# Mutating an antibody Fv against a SPOR domain-containing protein

The target was a SPOR domain-containing protein from Acidobacteriota, possibly a single domain of it. The site comprised strand residues around I33 and Y43 to F50, loop residues including R14, Y15 and L46, and helical E66 and I67.

Target sequence: MLILQSETKFANGRYPSRIVLRQVKSSLYATHIKIMPPDAEPYFILGCYFSKLEEAKANFRKRCEEIGVSTEPDVIFGQNAN

Starting Fv: VH: EVQLVESGGGLVQPGGSLRLSCAASGFTLSNSVMHWVRQAPGKGLEWVASILGLLGLTYYADSVKGRFTISADTSKNTAYLQMNSLRAEDTAVYYCARDEVRGGFEEGLGYWGQGTLVTVSS VL: DIQMTQSPSSLSASVGDRVTITCRASQSIYDNLAWYQQKPGKAPKLLIYSADSLESGVPSRFSGSRSGTDFTLTISSLQPEDFATYYCQQIQGSPWTFGEGTKVEIK

Binder residues are marked HC (heavy chain) or LC (light chain) and numbered sequentially along each chain. All structures were models, and every binding effect was predicted from them rather than measured. Each design was built on the best one so far, the parent sequence.

## Contacts around target F44 and the CDR-H2 patch

As a variant of the parent sequence, HC E106D + LC Q92L was predicted to be a weaker binder. HC E106 had paired its backbone with target F44 and packed on I45, while LC Q92 lay against target Y49. Aspartate shortened one side chain and leucine removed the other's amide, but without a reliable pose neither could be singled out.

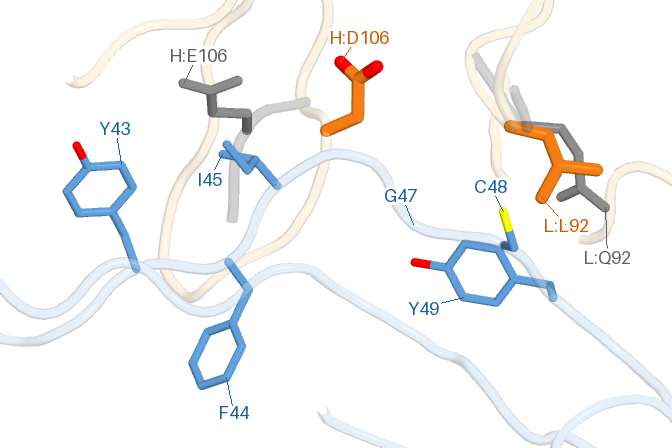
HC E106D + LC Q92L overlaid on the earlier pose near target F44, I45 and Y49, with old side chains gray, new ones orange and target residues blue. Each close-up shows one of several predicted models, with close polar atoms joined by dashes; the text goes by what most predictions agree on, which may be fewer bonds.

The predicted binding verdict for HC L55V + LC W96L was much worsened. HC L55 had nestled among target K9, I33 and I67, and LC W96 had covered target L46. Both replacements were smaller and may have left hydrophobic surface unfilled, though the model could not place this binder with confidence.

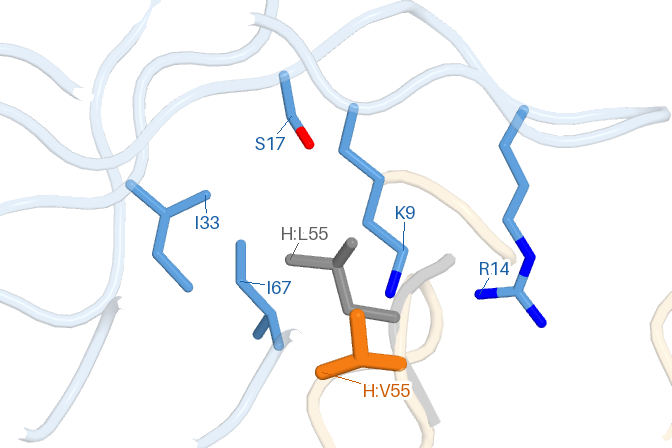
HC L55V beside target K9, I33 and I67.

HC G53A gave a better binder in the prediction and became the parent sequence. The glycine backbone had hydrogen-bonded to target R14, whereas the alanine made no consistent contact in this model, so the contacts did not explain the gain. Alanine restricts the backbone more than glycine and may have steadied CDR-H2.

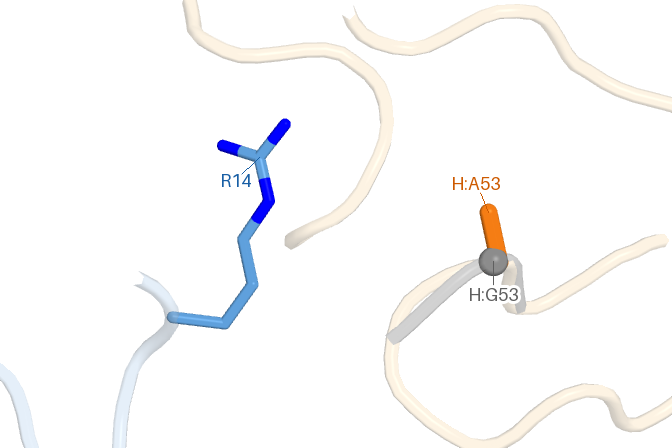
HC G53A next to target R14.

For HC G104P, predicted binding was lower. The glycine had formed a backbone-to-backbone hydrogen bond with target F44. Proline, which has no amide hydrogen to donate, lost that bond and rested on target R22. Neighbouring HC F105 shifted from target R22 and H32 to L28 and Y49, and HC L52 picked up target I33. The new packing apparently could not replace the backbone pairing.

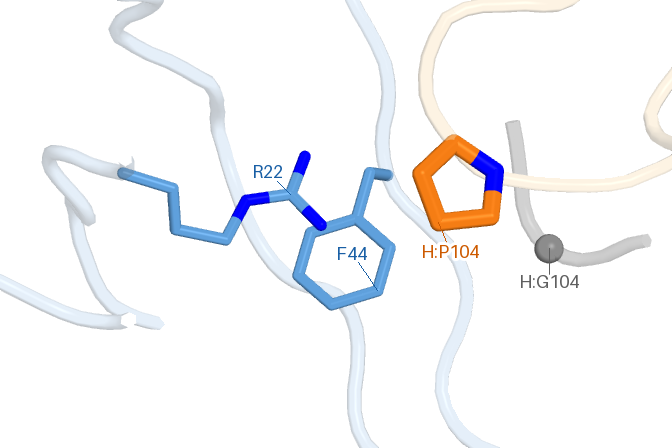
HC G104P near target R22 and F44, with the old binder overlaid on the new pose.

HC S30M + HC E106H was scored as a large predicted loss. HC S30 had only grazed target R14, but HC E106, besides its contacts with target F44 and I45, now hydrogen-bonded to the backbone of L46 and G47. Histidine would be a poor substitute for a carboxylate accepting such bonds. However, no dependable pose emerged, and the bulkier methionine could also have contributed.

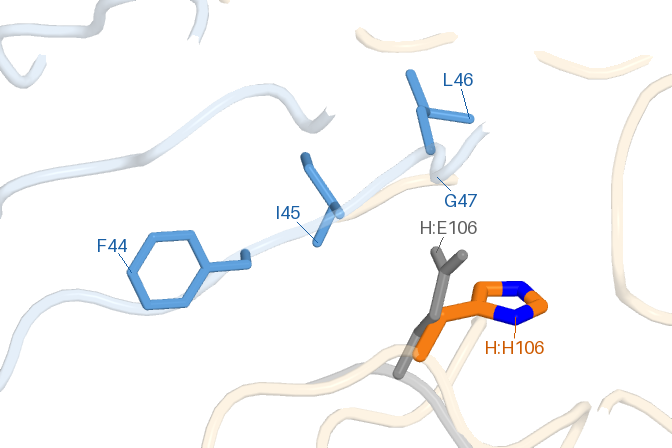
HC E106H beside target F44, I45, L46 and G47.

## The target R14–Y15 loop and the L46 side

Relative to the parent sequence, HC N31Y + HC L54F was expected to bind far more weakly. HC N31 had packed on target Y15 and made a backbone hydrogen bond to Y43, and HC L54 had leaned on target R14. Two added aromatic rings may have crowded this loop, although the variant's placement was too uncertain to show it.

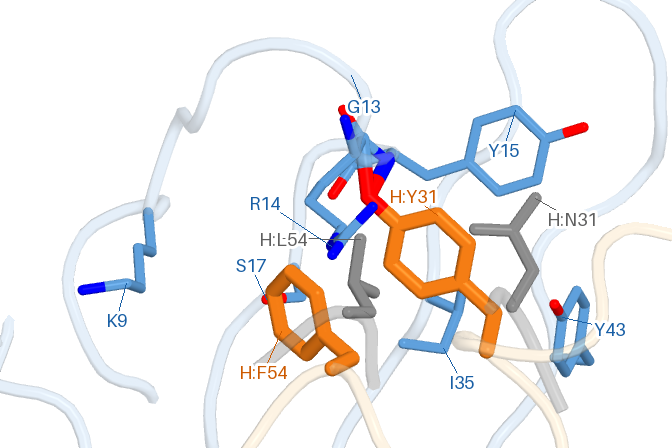
HC N31Y + HC L54F near target R14, Y15 and Y43.

For HC L54F + LC N32V, the computed verdict was sharply worsened binding, again without a trustworthy pose. The phenylalanine replaced the leucine against target R14, and the branched, nonpolar valine replaced an asparagine against target Y49. Its presence in two large losses cast suspicion on HC L54F, but it was never tested alone.

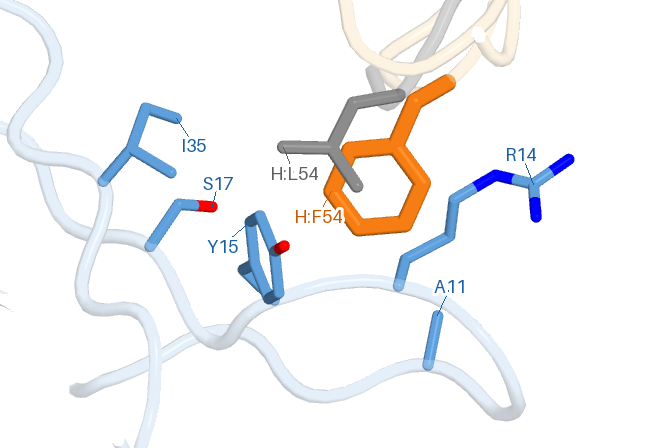
HC L54F beside target R14, Y15 and I35.

HC Y59R was modelled as a much worse binder. The tyrosine had packed on target L46. Arginine instead formed a salt bridge with target E66, and HC L55 lost touch with target K9. An exposed ion pair, competing with water, was probably a poor exchange for that packing.

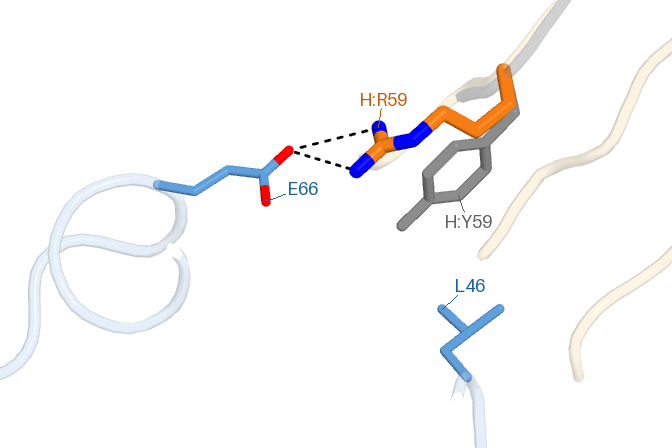
HC Y59R with target L46 and E66.

With HC L54N + HC G108A, predicted binding was higher, and both mutations entered the parent sequence. Where leucine had packed on target R14, asparagine made a backbone hydrogen bond to R14 and bonded to the backbone of Y15. HC L55 also gained contact with target S17. A small amide seemed well suited to this polar loop edge. HC 108 made no regular target contact as either residue, but an effect on the shape of CDR-H3 could not be excluded.

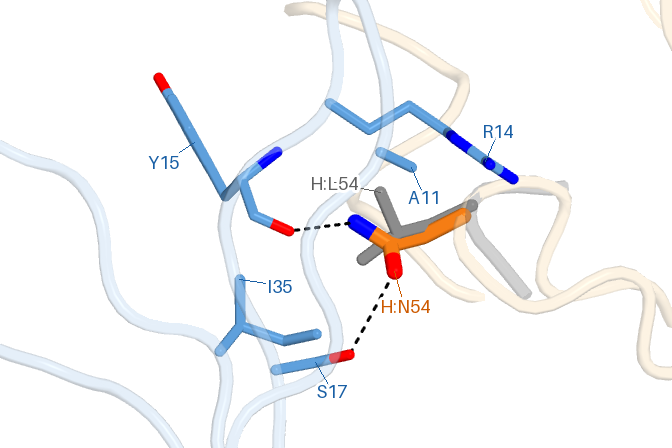
HC L54N beside target R14, Y15 and S17.

Scoring HC Y59I + LC Y30I predicted a large loss, with no convincing pose. HC Y59 had contacted target L46, while LC Y30 had spread over target L28 and Y49 and hydrogen-bonded to the backbone of S51. Isoleucine is hydrophobic but offers neither tyrosine's flat face nor its hydroxyl, which could have mattered at either position.

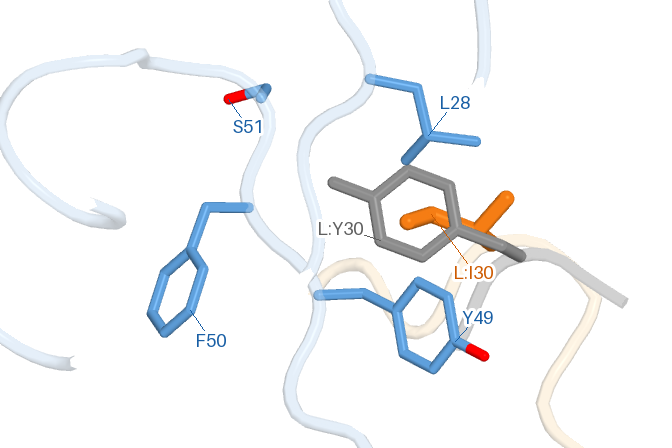
LC Y30I near target L28, Y49 and S51.

Compared with the parent sequence, HC N54D + HC L55V was a far weaker binder in the calculation. HC N54 had bonded to target R14 and Y15, and HC L55 had touched target K9, S17, I33 and I67. Aspartate lacks asparagine's side-chain hydrogen-bond donor, and valine lacks leucine's reach. The pose was unresolved, and either change could have been responsible.

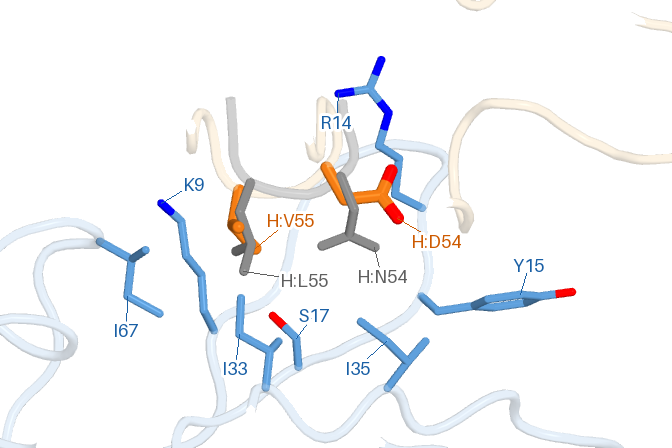
HC N54D + HC L55V among target R14, Y15, I33 and I67.

## CDR-L3 and the heavy-chain loops beside it

The modelled verdict for HC S30A + LC W96V was improved binding, and the pair was carried into the parent sequence. Alanine brushed target R14 just as serine had. Valine gave up the tryptophan's packing on target L46, while LC G93 gained a backbone-to-backbone hydrogen bond with target G47. Removing the large ring may have let CDR-L3 settle closer, though the two mutations were not separated. The gain also suggested that HC L55V, more than the loss of tryptophan, lay behind the earlier result with LC W96L.

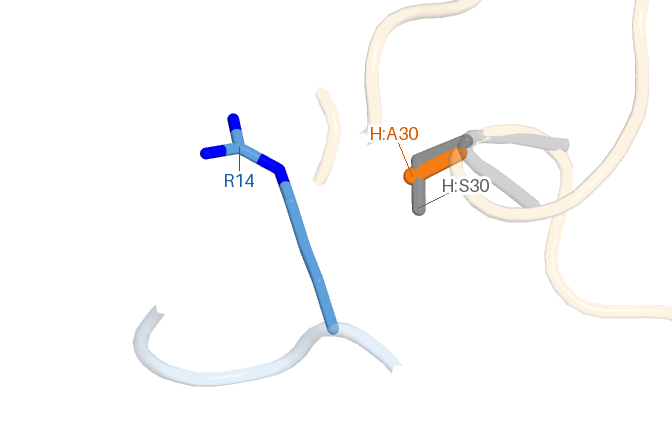
HC S30A near target R14.

LC Q92D brought essentially no change in predicted binding and was not retained. Like glutamine, aspartate packed on target Y49, and it added a hydrogen bond to that residue's backbone. The cost of stripping water from a charged group may have offset the new bond.

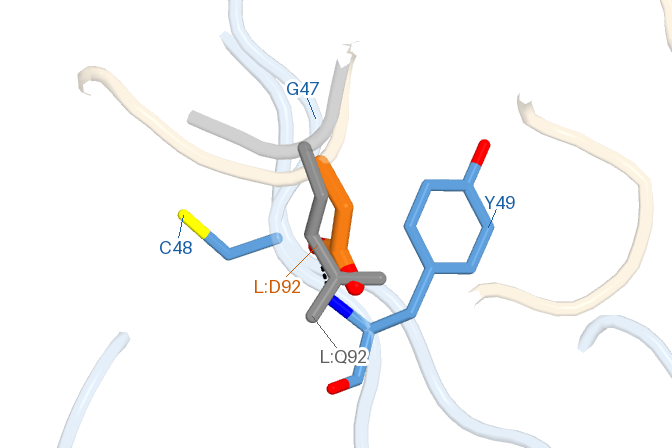
LC Q92D beside target G47, C48 and Y49.

For HC L55E, computed binding was much lower. Leucine had packed on target K9, S17, I33 and I67. Glutamate kept I67, formed a salt bridge with K9 and hydrogen-bonded to S17, but lost I33. HC L52 also lost target I33, and HC N54 lost a hydrogen bond to target S17. This spot appeared to need a hydrophobic side chain more than a partner for the lysine.

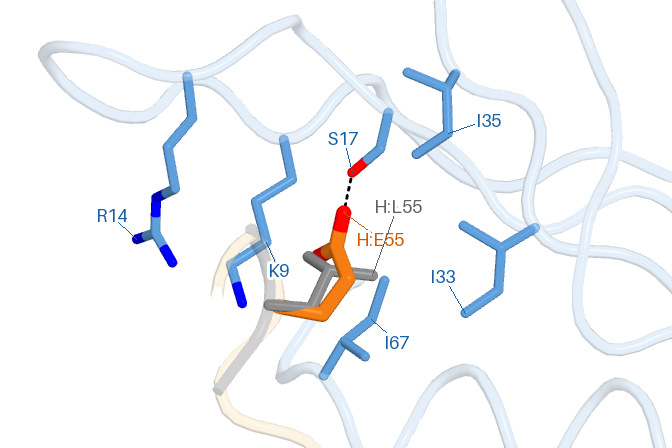
HC L55E among target K9, S17, I33 and I67.

Scored together, HC M34I + LC Q92D amounted to a predicted loss. Neither residue at HC 34 steadily touched the target, and LC D92 only skimmed target G47, C48 and Y49, where glutamine had packed on Y49. Since LC Q92D alone had been neutral on the same parent sequence, HC M34I was the likely cause, perhaps by disturbing the packing beneath CDR-H1.

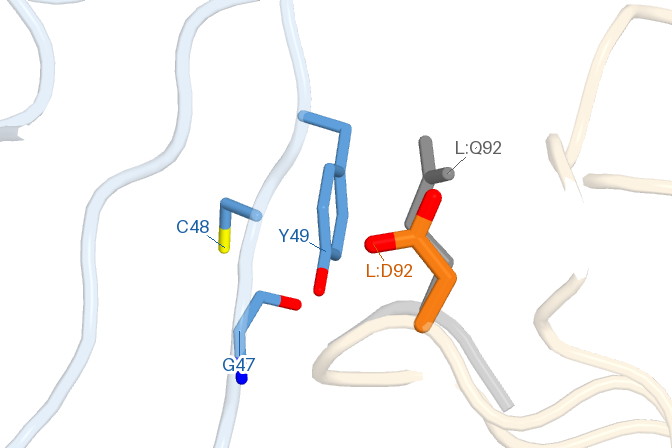
LC Q92D near target G47, C48 and Y49.

## The whole interface

The best design carried HC S30A + HC G53A + HC L54N + HC G108A + LC W96V. It was predicted to bind far better than the starting Fv, with moderate confidence in its interface.

Final Fv: VH: EVQLVESGGGLVQPGGSLRLSCAASGFTLANSVMHWVRQAPGKGLEWVASILANLGLTYYADSVKGRFTISADTSKNTAYLQMNSLRAEDTAVYYCARDEVRGGFEEALGYWGQGTLVTVSS VL: DIQMTQSPSSLSASVGDRVTITCRASQSIYDNLAWYQQKPGKAPKLLIYSADSLESGVPSRFSGSRSGTDFTLTISSLQPEDFATYYCQQIQGSPVTFGEGTKVEIK

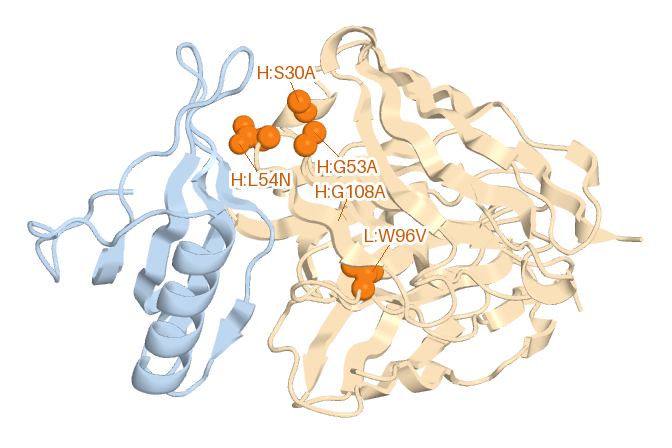
The final complex, with the target pale blue, the binder pale orange and side chains that differ from the start as orange spheres.

In this model HC A53 made the backbone bond to target R14, HC E107 held the contacts with target I45, L46 and G47 earlier seen for HC E106, and HC Y59 no longer featured among the contacts.

The predictions favored hydrophobic packing on target I33 and I67, centred on leucine at HC 55 and flanked by HC L52 and HC L57. Along the target R14–Y15 loop they favored small residues and neutral amides, namely HC A30, HC N31, HC A53 and HC N54, although only the alanine at HC 53 was tested alone. Backbone pairing ran from HC G104 to target F44 and from LC G93 to target G47, the latter appearing in the design with valine at LC 96. Aromatic HC F105 covered target R22, H32 and F44, and LC Y30 covered target L28 and Y49.

The clearest things to avoid were proline at HC 104 and trading packing for a salt bridge at HC 55 or HC 59. Paired mutations also argued, less directly, against aromatics at HC 54, valine at HC 55, isoleucine at HC 34 and replacing the glutamate at HC 106.